# Nanobody substitutions against a helix-turn-helix domain protein

The target is a helix-turn-helix domain protein from Actinomycetes.

Target sequence: MDTRITPAVVPERHLYRIPEAIRLLSMSRSVIYEQIRAGRLATVKQGRTRLVPAIAINQYVELLMSESGGSYGEAA

Starting nanobody, numbered sequentially: QVQLVESGGGLVQAGGSLRLSCAASGYTDSIVLYGWFRQAPGKEREGVAAMITAGDYPLYADSVKGRFTISRDKGKNTVYLQMDSLKPEDTATYYCAASLSRDGPPRFSHWGQGTQVTVSS

Predicted starting complex, target first:
């Protein structure tokens, strides 16, 4: 589908550097790398630099929302 | 601590509009995500819209895109959900939720008590 990231296509809203993604999502550096390693936050590499596509930010927030849904409701 | 209070729910005819408000109080500078969720009787709670507070960046569930709009008044620490073209299937209790800036990964940890929206045919 059109959500795949290819080398020739850059999403309209840019690629975020890790410090920018940290500020946007208010994660520490160690937490963001933990989320990347767990496959929860997608990244691409441009040379030696790891970047976070805008679509990955969207997908991450959608994941957080889906994890908060359902009938399991933690204690309120 | 952060507290969230929803308001603006009510009874409305199909095709109508409502605007929900979520007033945040306490350590509101710590809020990094707002979310609107809804739960109809007998159904699972589902996310409807979210906002990343850095830049007021909105996201929407497919079922509400083009009909619902999330917005924020930073000065009032209030998030809104404008709901247009309402359908009976939008009937639910609507909850405001927040994710706070903490050492761990973001999660919707703070919730309001909900406001009822009923859409009659």
């Amino acid at each position: 589908m059109d959500t795949r990231i290819t080398p020739a296509v850059v999403p309209e809203r840019h690629l975020y550097r890790i410090p920018e993604a940290i500020r946007l999502l208010s994660m520490s550096r160690s937490v963001i790398y933990e989320q990347i390693r767990a496959g929860r936050l997608a990244t691409v590499k441009q040379g030696r630099t790891r970047l976070v596509p805008a679509i990955a930010i969207n997908q991450y927030v959608e994941l957080l929302m889906s994890e908060s849904g359902g009938s399991y409701g933690e204690a309120a | 601590q952060v507290q969230l209070v929803e308001s603006g729910g009510g009874l409305v005819q199909a095709g109508g509009s409502l605007r929900l408000s979520c007033a945040a109080s306490g350590y509101t500078d710590s809020i990094v995500l707002y979310g609107w969720f809804r739960q109809a009787p007998g159904k699972e709670r589902e996310g409807v819209a979210a906002m990343i507070t850095a830049g007021d960046y909105p996201l929407y569930a497919d079922s509400v895109k083009g009909r619902f709009t999330i917005s924020r008044d930073k000065g009032k620490n209030t998030v809104y959900l404008q709901m247009d073209s309402l359908k009976p299937e939008d009937t639910a209790t609507y909850y405001c939720a927040a994710s706070l800036s903490r050492d761990g990964p973001p999660r919707f940890s703070h919730w309001g008590q909900g406001t009822q929206v009923t859409v009659s045919s």

Every structure and effect described here comes from computational prediction, not measurement.

## Along the target's Val61–Ser68 helix

Step 1. Is the p.Ser99Ile variant predicted to bind more strongly than the starting design?

Prediction: Yes, and it becomes the running best. In CDR3, Ser99 has no stable contact, whereas isoleucine reaches target Leu64, probably burying nonpolar surface. Binder Pro106 also takes over target Val31 and Gln35 from Pro105, while leaving target Tyr60.

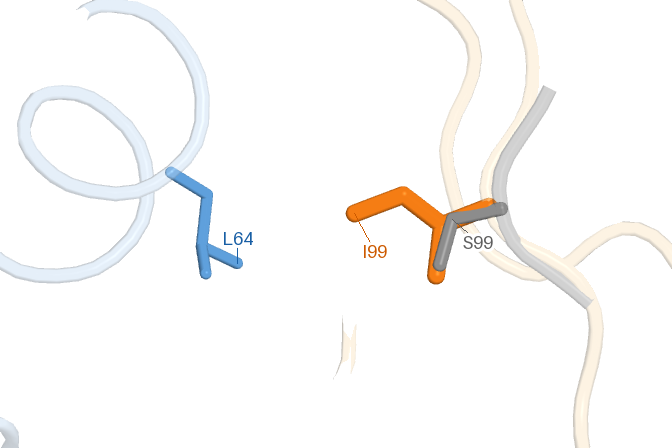
p.Ser99Ile beside target Leu64, with the old side chain gray, the new one orange and target residues blue. Only one of the repeated predictions is pictured each time, with dashes for its possible hydrogen bonds; the description keeps to bonds found in a majority of the models.

Step 2. Would you agree that p.Phe108Val is a better predicted binder than the running best?

Prediction: Disagree; it binds worse. The CDR3 phenylalanine covers target Leu64, Met65 and Ser68. Valine keeps only Ser68, apparently too short to span the hydrophobic patch.

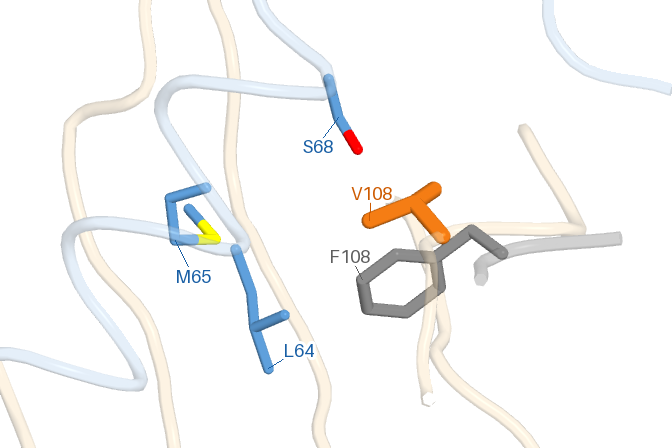
p.Phe108Val with target Leu64, Met65 and Ser68.

Step 3. With p.Leu33Val, would the modelled binder hold on more firmly?

Prediction: No, less firmly. Leu33 in CDR1 rests against target Val61, which valine only grazes. The binder shifts and its Pro106 loses target Val31 and Gln35, suggesting that the longer side chain helps seat it.

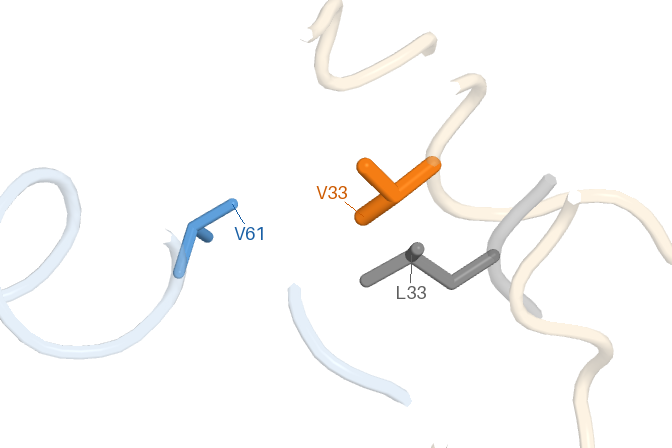
p.Leu33Val with target Val61.

## CDR3 and the face around target Met27

Step 4. Do the predictions support taking p.Gly35Ala/p.Arg102Lys/p.Pro106Leu into affinity maturation?

Prediction: No; the combination seems to undermine binding. Leu106 keeps target Met27 and gains Leu64 but gives up Val31 and Gln35. Lys102 loses arginine's faint contact with target Val31, while CDR1 position 35 still only brushes target Met65. Altered CDR3 packing is a plausible cause, though no substitution is isolated.

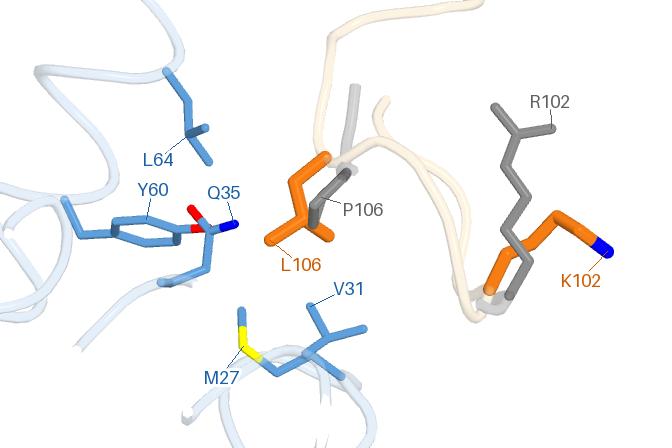
p.Pro106Leu/p.Arg102Lys with target Met27, Val31, Gln35 and Leu64.

Step 5. Is p.Tyr57Asn/p.Pro106Gly predicted to bind more strongly?

Prediction: No, it appears to bind far more weakly. In CDR2, Tyr57's hydrogen bond to target Asn58 gives way to a glancing contact with Leu24. Gly106 loses proline's packing against target Met27, Val31 and Gln35 and may loosen the loop. Either change could contribute.

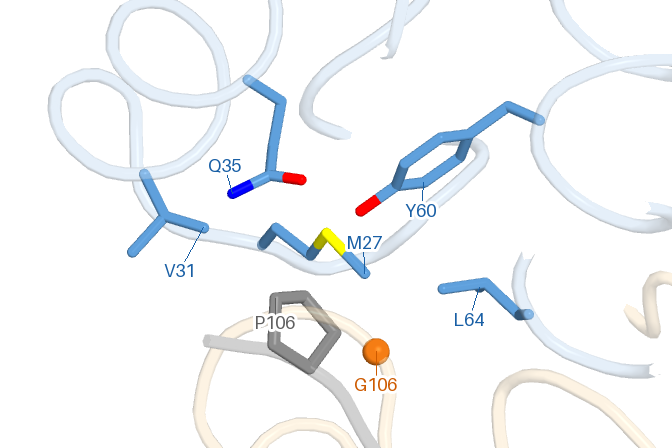
p.Pro106Gly with target Met27, Val31, Gln35 and Leu64.

Step 6. Would you agree that p.Ile99Leu/p.Gly104Val/p.Pro106Val improves predicted binding?

Prediction: Disagree; it is about equal, so the running best stands. Leu99 only skims target Leu64, and Val104 loses glycine's slight contact with Val31. Val106 trades proline's partners for target Leu64, which may compensate.

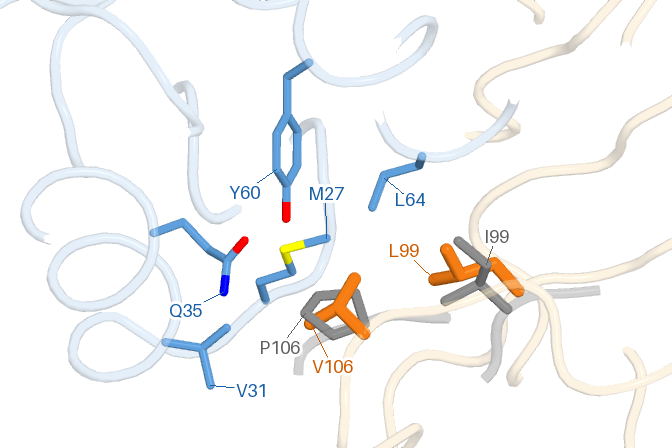
p.Pro106Val/p.Ile99Leu with target Met27, Val31, Gln35 and Leu64.

Step 7. With p.Ser101Thr/p.Arg102Thr/p.Phe108Trp, would the modelled grip be firmer?

Prediction: No, less firm. Both threonines stay marginal, like the residues they replace. Trp108 retains phenylalanine's partners and adds a hydrogen bond to the backbone of target Leu64, but framework Glu44 loses target Gly70. The larger ring may fit awkwardly, though the contacts do not settle the cause.

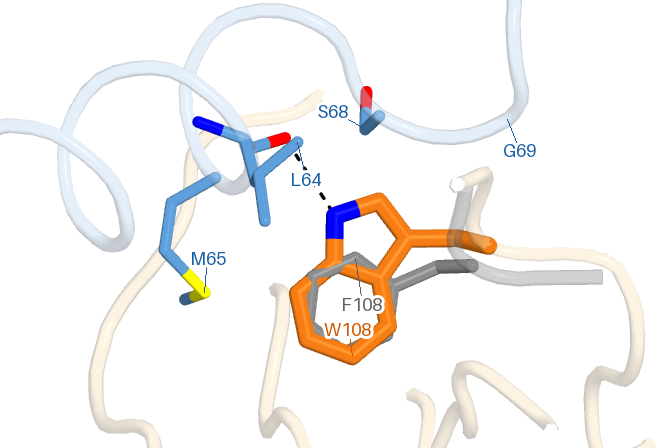
p.Phe108Trp with target Leu64, Met65, Ser68 and Gly69.

Step 8. Do the predictions support taking p.Tyr57Arg/p.Gly104Asn into affinity maturation?

Prediction: Yes; the pair seems to boost binding and joins the running best. Arg57 gives up the hydrogen bond to target Asn58 and only brushes Tyr16 and Leu24. Asn104 adds a faint contact with target Glu34 to that with Val31, while binder Ile52 loses target Leu24. These contacts do not explain the gain.

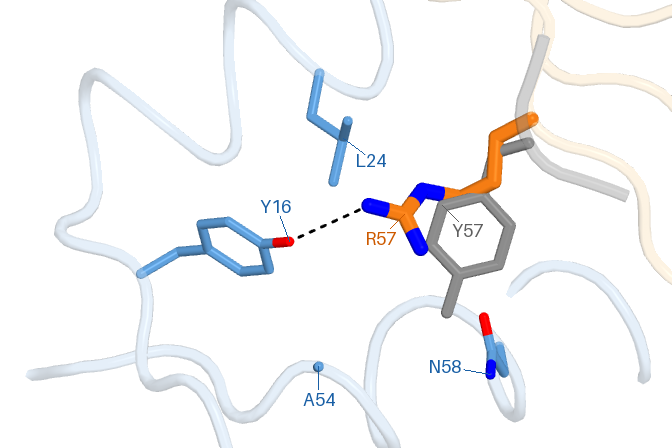
p.Tyr57Arg with target Tyr16, Leu24, Ala54 and Asn58.

Step 9. Is p.Ile99Tyr/p.Pro106Leu predicted to bind more strongly?

Prediction: No, it appears to bind far more weakly. Tyr99 still meets target Leu64, but Leu106 keeps only Gln35, where proline now also covers Met27, Val31 and Leu64. The binder shifts, and framework Glu44 and Arg45 lose target Gly70. The added bulk may pry the surfaces apart.

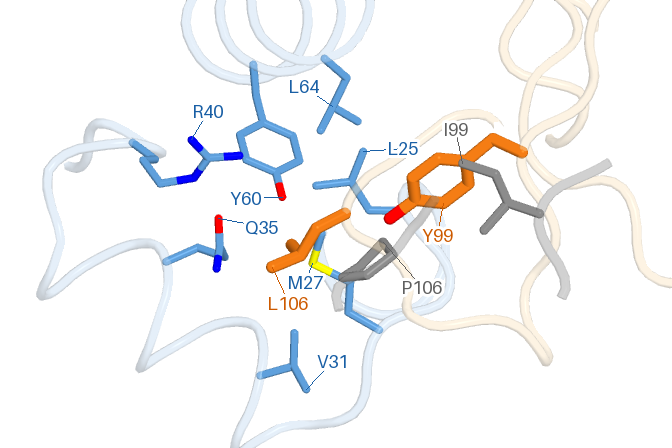
p.Pro106Leu/p.Ile99Tyr with target Met27, Val31, Gln35 and Leu64.

Step 10. Would you agree that p.Ser101Tyr improves predicted binding?

Prediction: Disagree; it is about equal and is not kept. Serine hardly reaches target Ser26, while tyrosine lies against Ser26, Met27 and Ser28. Covering this partly polar stretch apparently adds little.

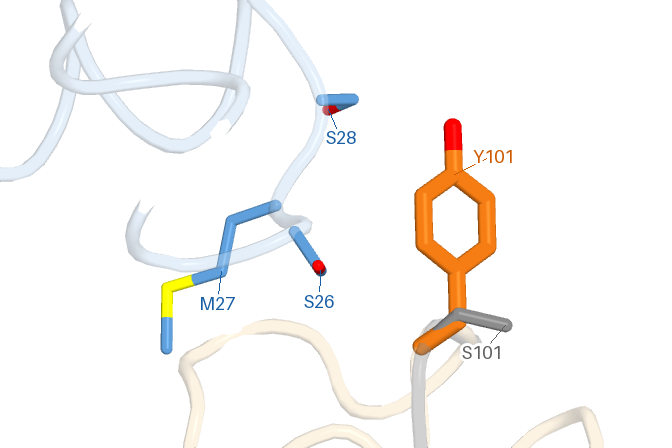
p.Ser101Tyr with target Ser26, Met27 and Ser28.

## CDR2 and CDR1 around target Leu24 and Val61

Step 11. With p.Ile52Leu/p.Arg57Tyr, would the modelled binder hold on more firmly?

Prediction: No, about as firmly, so neither substitution is kept. Leu52 adds target Leu24 to isoleucine's partners, Leu25 and Val61. Tyr57 restores the hydrogen bond to target Asn58 and meets Pro7 and Leu24. Binder Pro106 loses target Leu64, perhaps offsetting these additions.

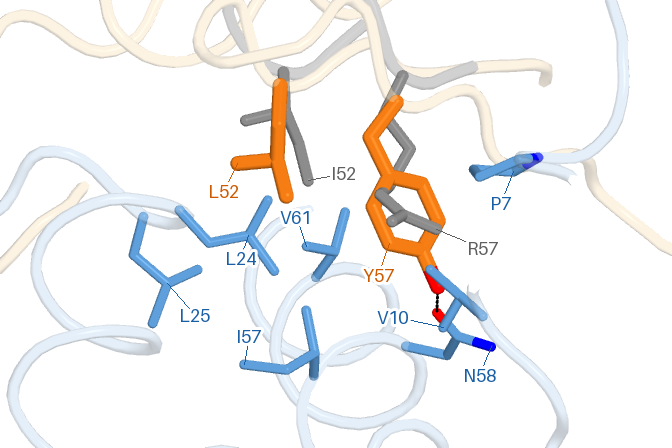
p.Arg57Tyr/p.Ile52Leu with target Pro7, Leu24, Leu25, Asn58 and Val61.

Step 12. Do the predictions support taking p.Val32Gln/p.Arg57Thr into affinity maturation?

Prediction: No; the pair seems to undermine binding. Like valine, Gln32 in CDR1 rests on target Ser26, and it adds a hydrogen bond to that residue's backbone and contact with Met27. Thr57 loses even arginine's light contacts. Short reach at 57 or the cost of burying glutamine's amide could be responsible.

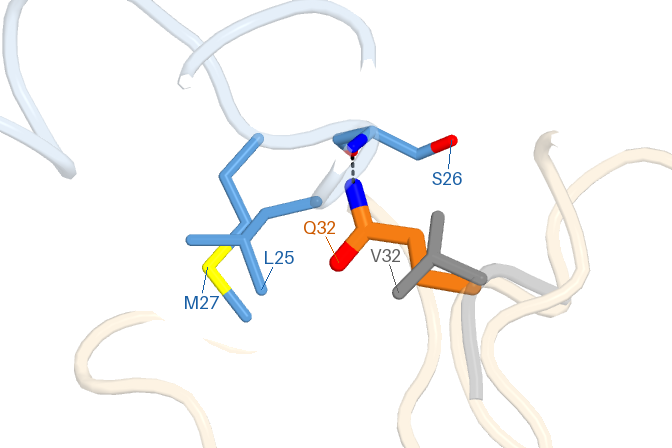
p.Val32Gln with target Leu25, Ser26 and Met27.

Step 13. Is p.Ile52Asn/p.Pro105Tyr/p.Pro106Val predicted to bind more strongly?

Prediction: No, it appears to bind far more weakly. Asn52 exchanges nonpolar packing on target Leu25 and Val61 for a hydrogen bond to the Leu24 backbone. Tyr105 finds no lasting partner, Val106 loses target Val31, and the binder shifts. Since Val106 is tolerated in step 6, suspicion falls on polarity at 52 or the loss of both prolines.

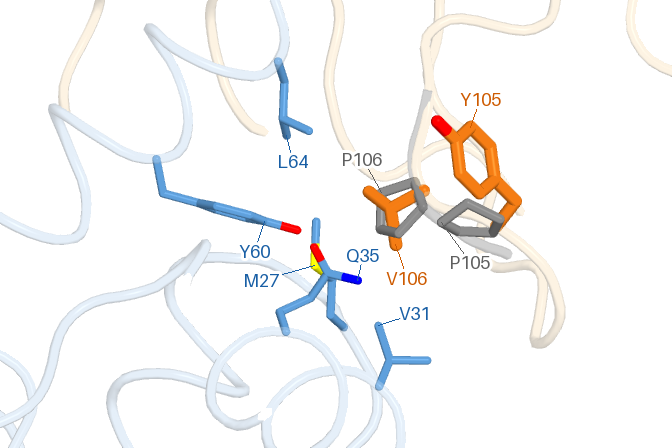
p.Pro106Val/p.Pro105Tyr with target Met27, Val31, Gln35 and Leu64.

Step 14. Would you agree that p.Val32Ile/p.Leu33Ile/p.Arg57Trp improves predicted binding?

Prediction: Agree, it binds better and becomes the running best. Where arginine makes only light contact, Trp57 nestles against target Val10, Tyr16, Leu24, Ala54, Ile57 and Asn58, also hydrogen-bonding to Asn58. Ile32 extends from target Ser26 to Met27, and Ile33 keeps Val61. A broad ring suits this largely hydrophobic pocket, but the three substitutions share the credit.

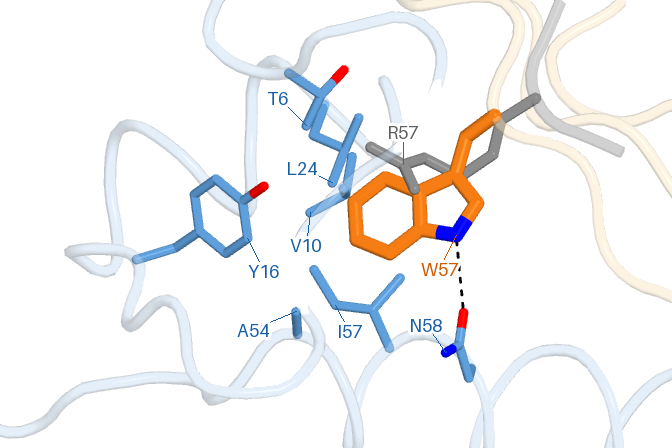
p.Arg57Trp with target Val10, Tyr16, Leu24, Ala54, Ile57 and Asn58.

Step 15. With p.Pro58Leu, would the modelled grip be firmer?

Prediction: No, about as firm, so proline stays. Leucine gives this unengaged CDR2 position a contact with target Val9, and binder Trp57 and Tyr60 gain target Pro11 and Ala8, respectively. Binder Ile33 loses target Val61, possibly cancelling the benefit.

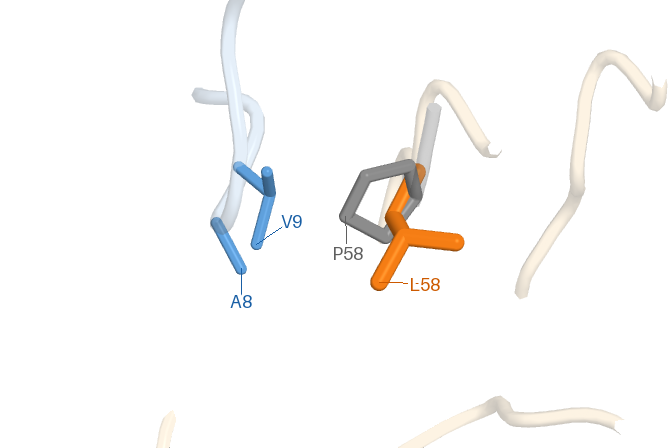
p.Pro58Leu with target Ala8 and Val9.

Step 16. Do the predictions support taking p.Ile32Asp/p.Ile33Met/p.Gly35Thr into affinity maturation?

Prediction: No; the combination seems to undermine binding severely. Asp32 hydrogen-bonds to target Ser26 but loses Met27, while Met33 keeps Val61. Thr35 presses on target Met65, which binder Ala50 loses, and binder Ile99 leaves target Leu64. A partly buried charge or crowding at 35 may outweigh the new hydrogen bonds, including those from binder Asn104 to target Ser28.

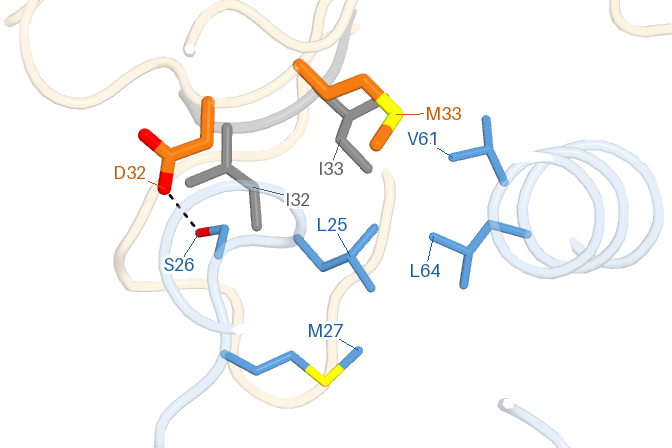
p.Ile32Asp/p.Ile33Met with target Ser26, Met27 and Val61.

Step 17. Is p.Ile33Asp predicted to bind more strongly?

Prediction: No, it appears to bind more weakly. Aspartate scarcely reaches the target Val61 that isoleucine covers, and binder Pro106 loses target Leu64. A short, charged side chain probably suits this nonpolar site poorly.

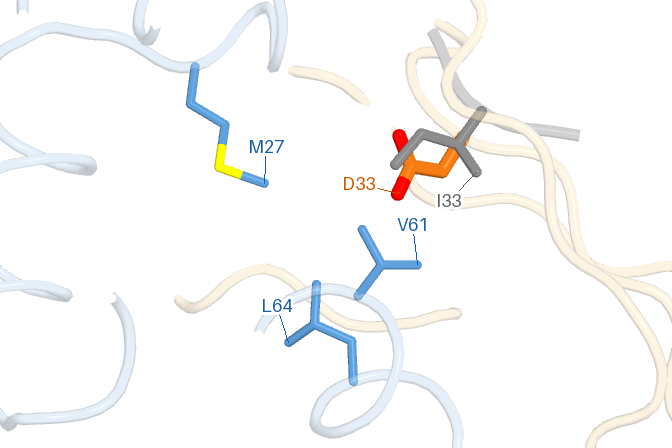
p.Ile33Asp with target Met27, Val61 and Leu64.

## What the target wants

The overall best is the step 14 design, carrying p.Val32Ile/p.Leu33Ile/p.Tyr57Trp/p.Ser99Ile/p.Gly104Asn. It is predicted to bind far better than the start, with a confidently modelled interface.

Final sequence: QVQLVESGGGLVQAGGSLRLSCAASGYTDSIIIYGWFRQAPGKEREGVAAMITAGDWPLYADSVKGRFTISRDKGKNTVYLQMDSLKPEDTATYYCAAILSRDNPPRFSHWGQGTQVTVSS

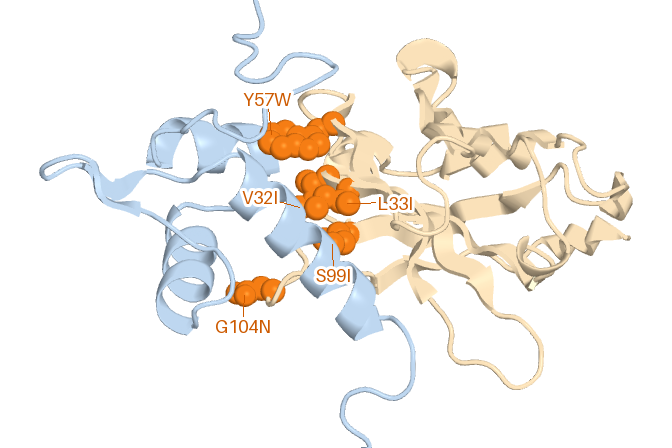
The final complex, with the target pale blue, the binder pale orange and side chains that differ from the start as orange spheres.

The predictions favor hydrophobic coverage of the target's Val61–Ser68 helix: leucine or isoleucine at binder 33 against Val61, isoleucine at 99 against Leu64, and phenylalanine at 108 across Leu64, Met65 and Ser68. Framework Phe37, Ala50 and Trp111 complete this cover, while Arg45 hydrogen-bonds to the target backbone at Ser68 and Gly70.

With less certainty, because these positions change only in combinations, they favor tryptophan at binder 57 in the pocket by target Leu24 and Asn58, aliphatic residues at 32 and 52, and compact proline at 106. Asn104 accompanies an unexplained gain, and larger side chains at 58 or 101 bring no clear benefit.

They disfavor valine at binder 33 or 108 and aspartate at 33. Combinations with polar residues at 32 or 52, or with leucine or glycine at 106, also fare worse. An added hydrogen bond is no sure route to better predicted binding, particularly when nonpolar packing is lost to make it.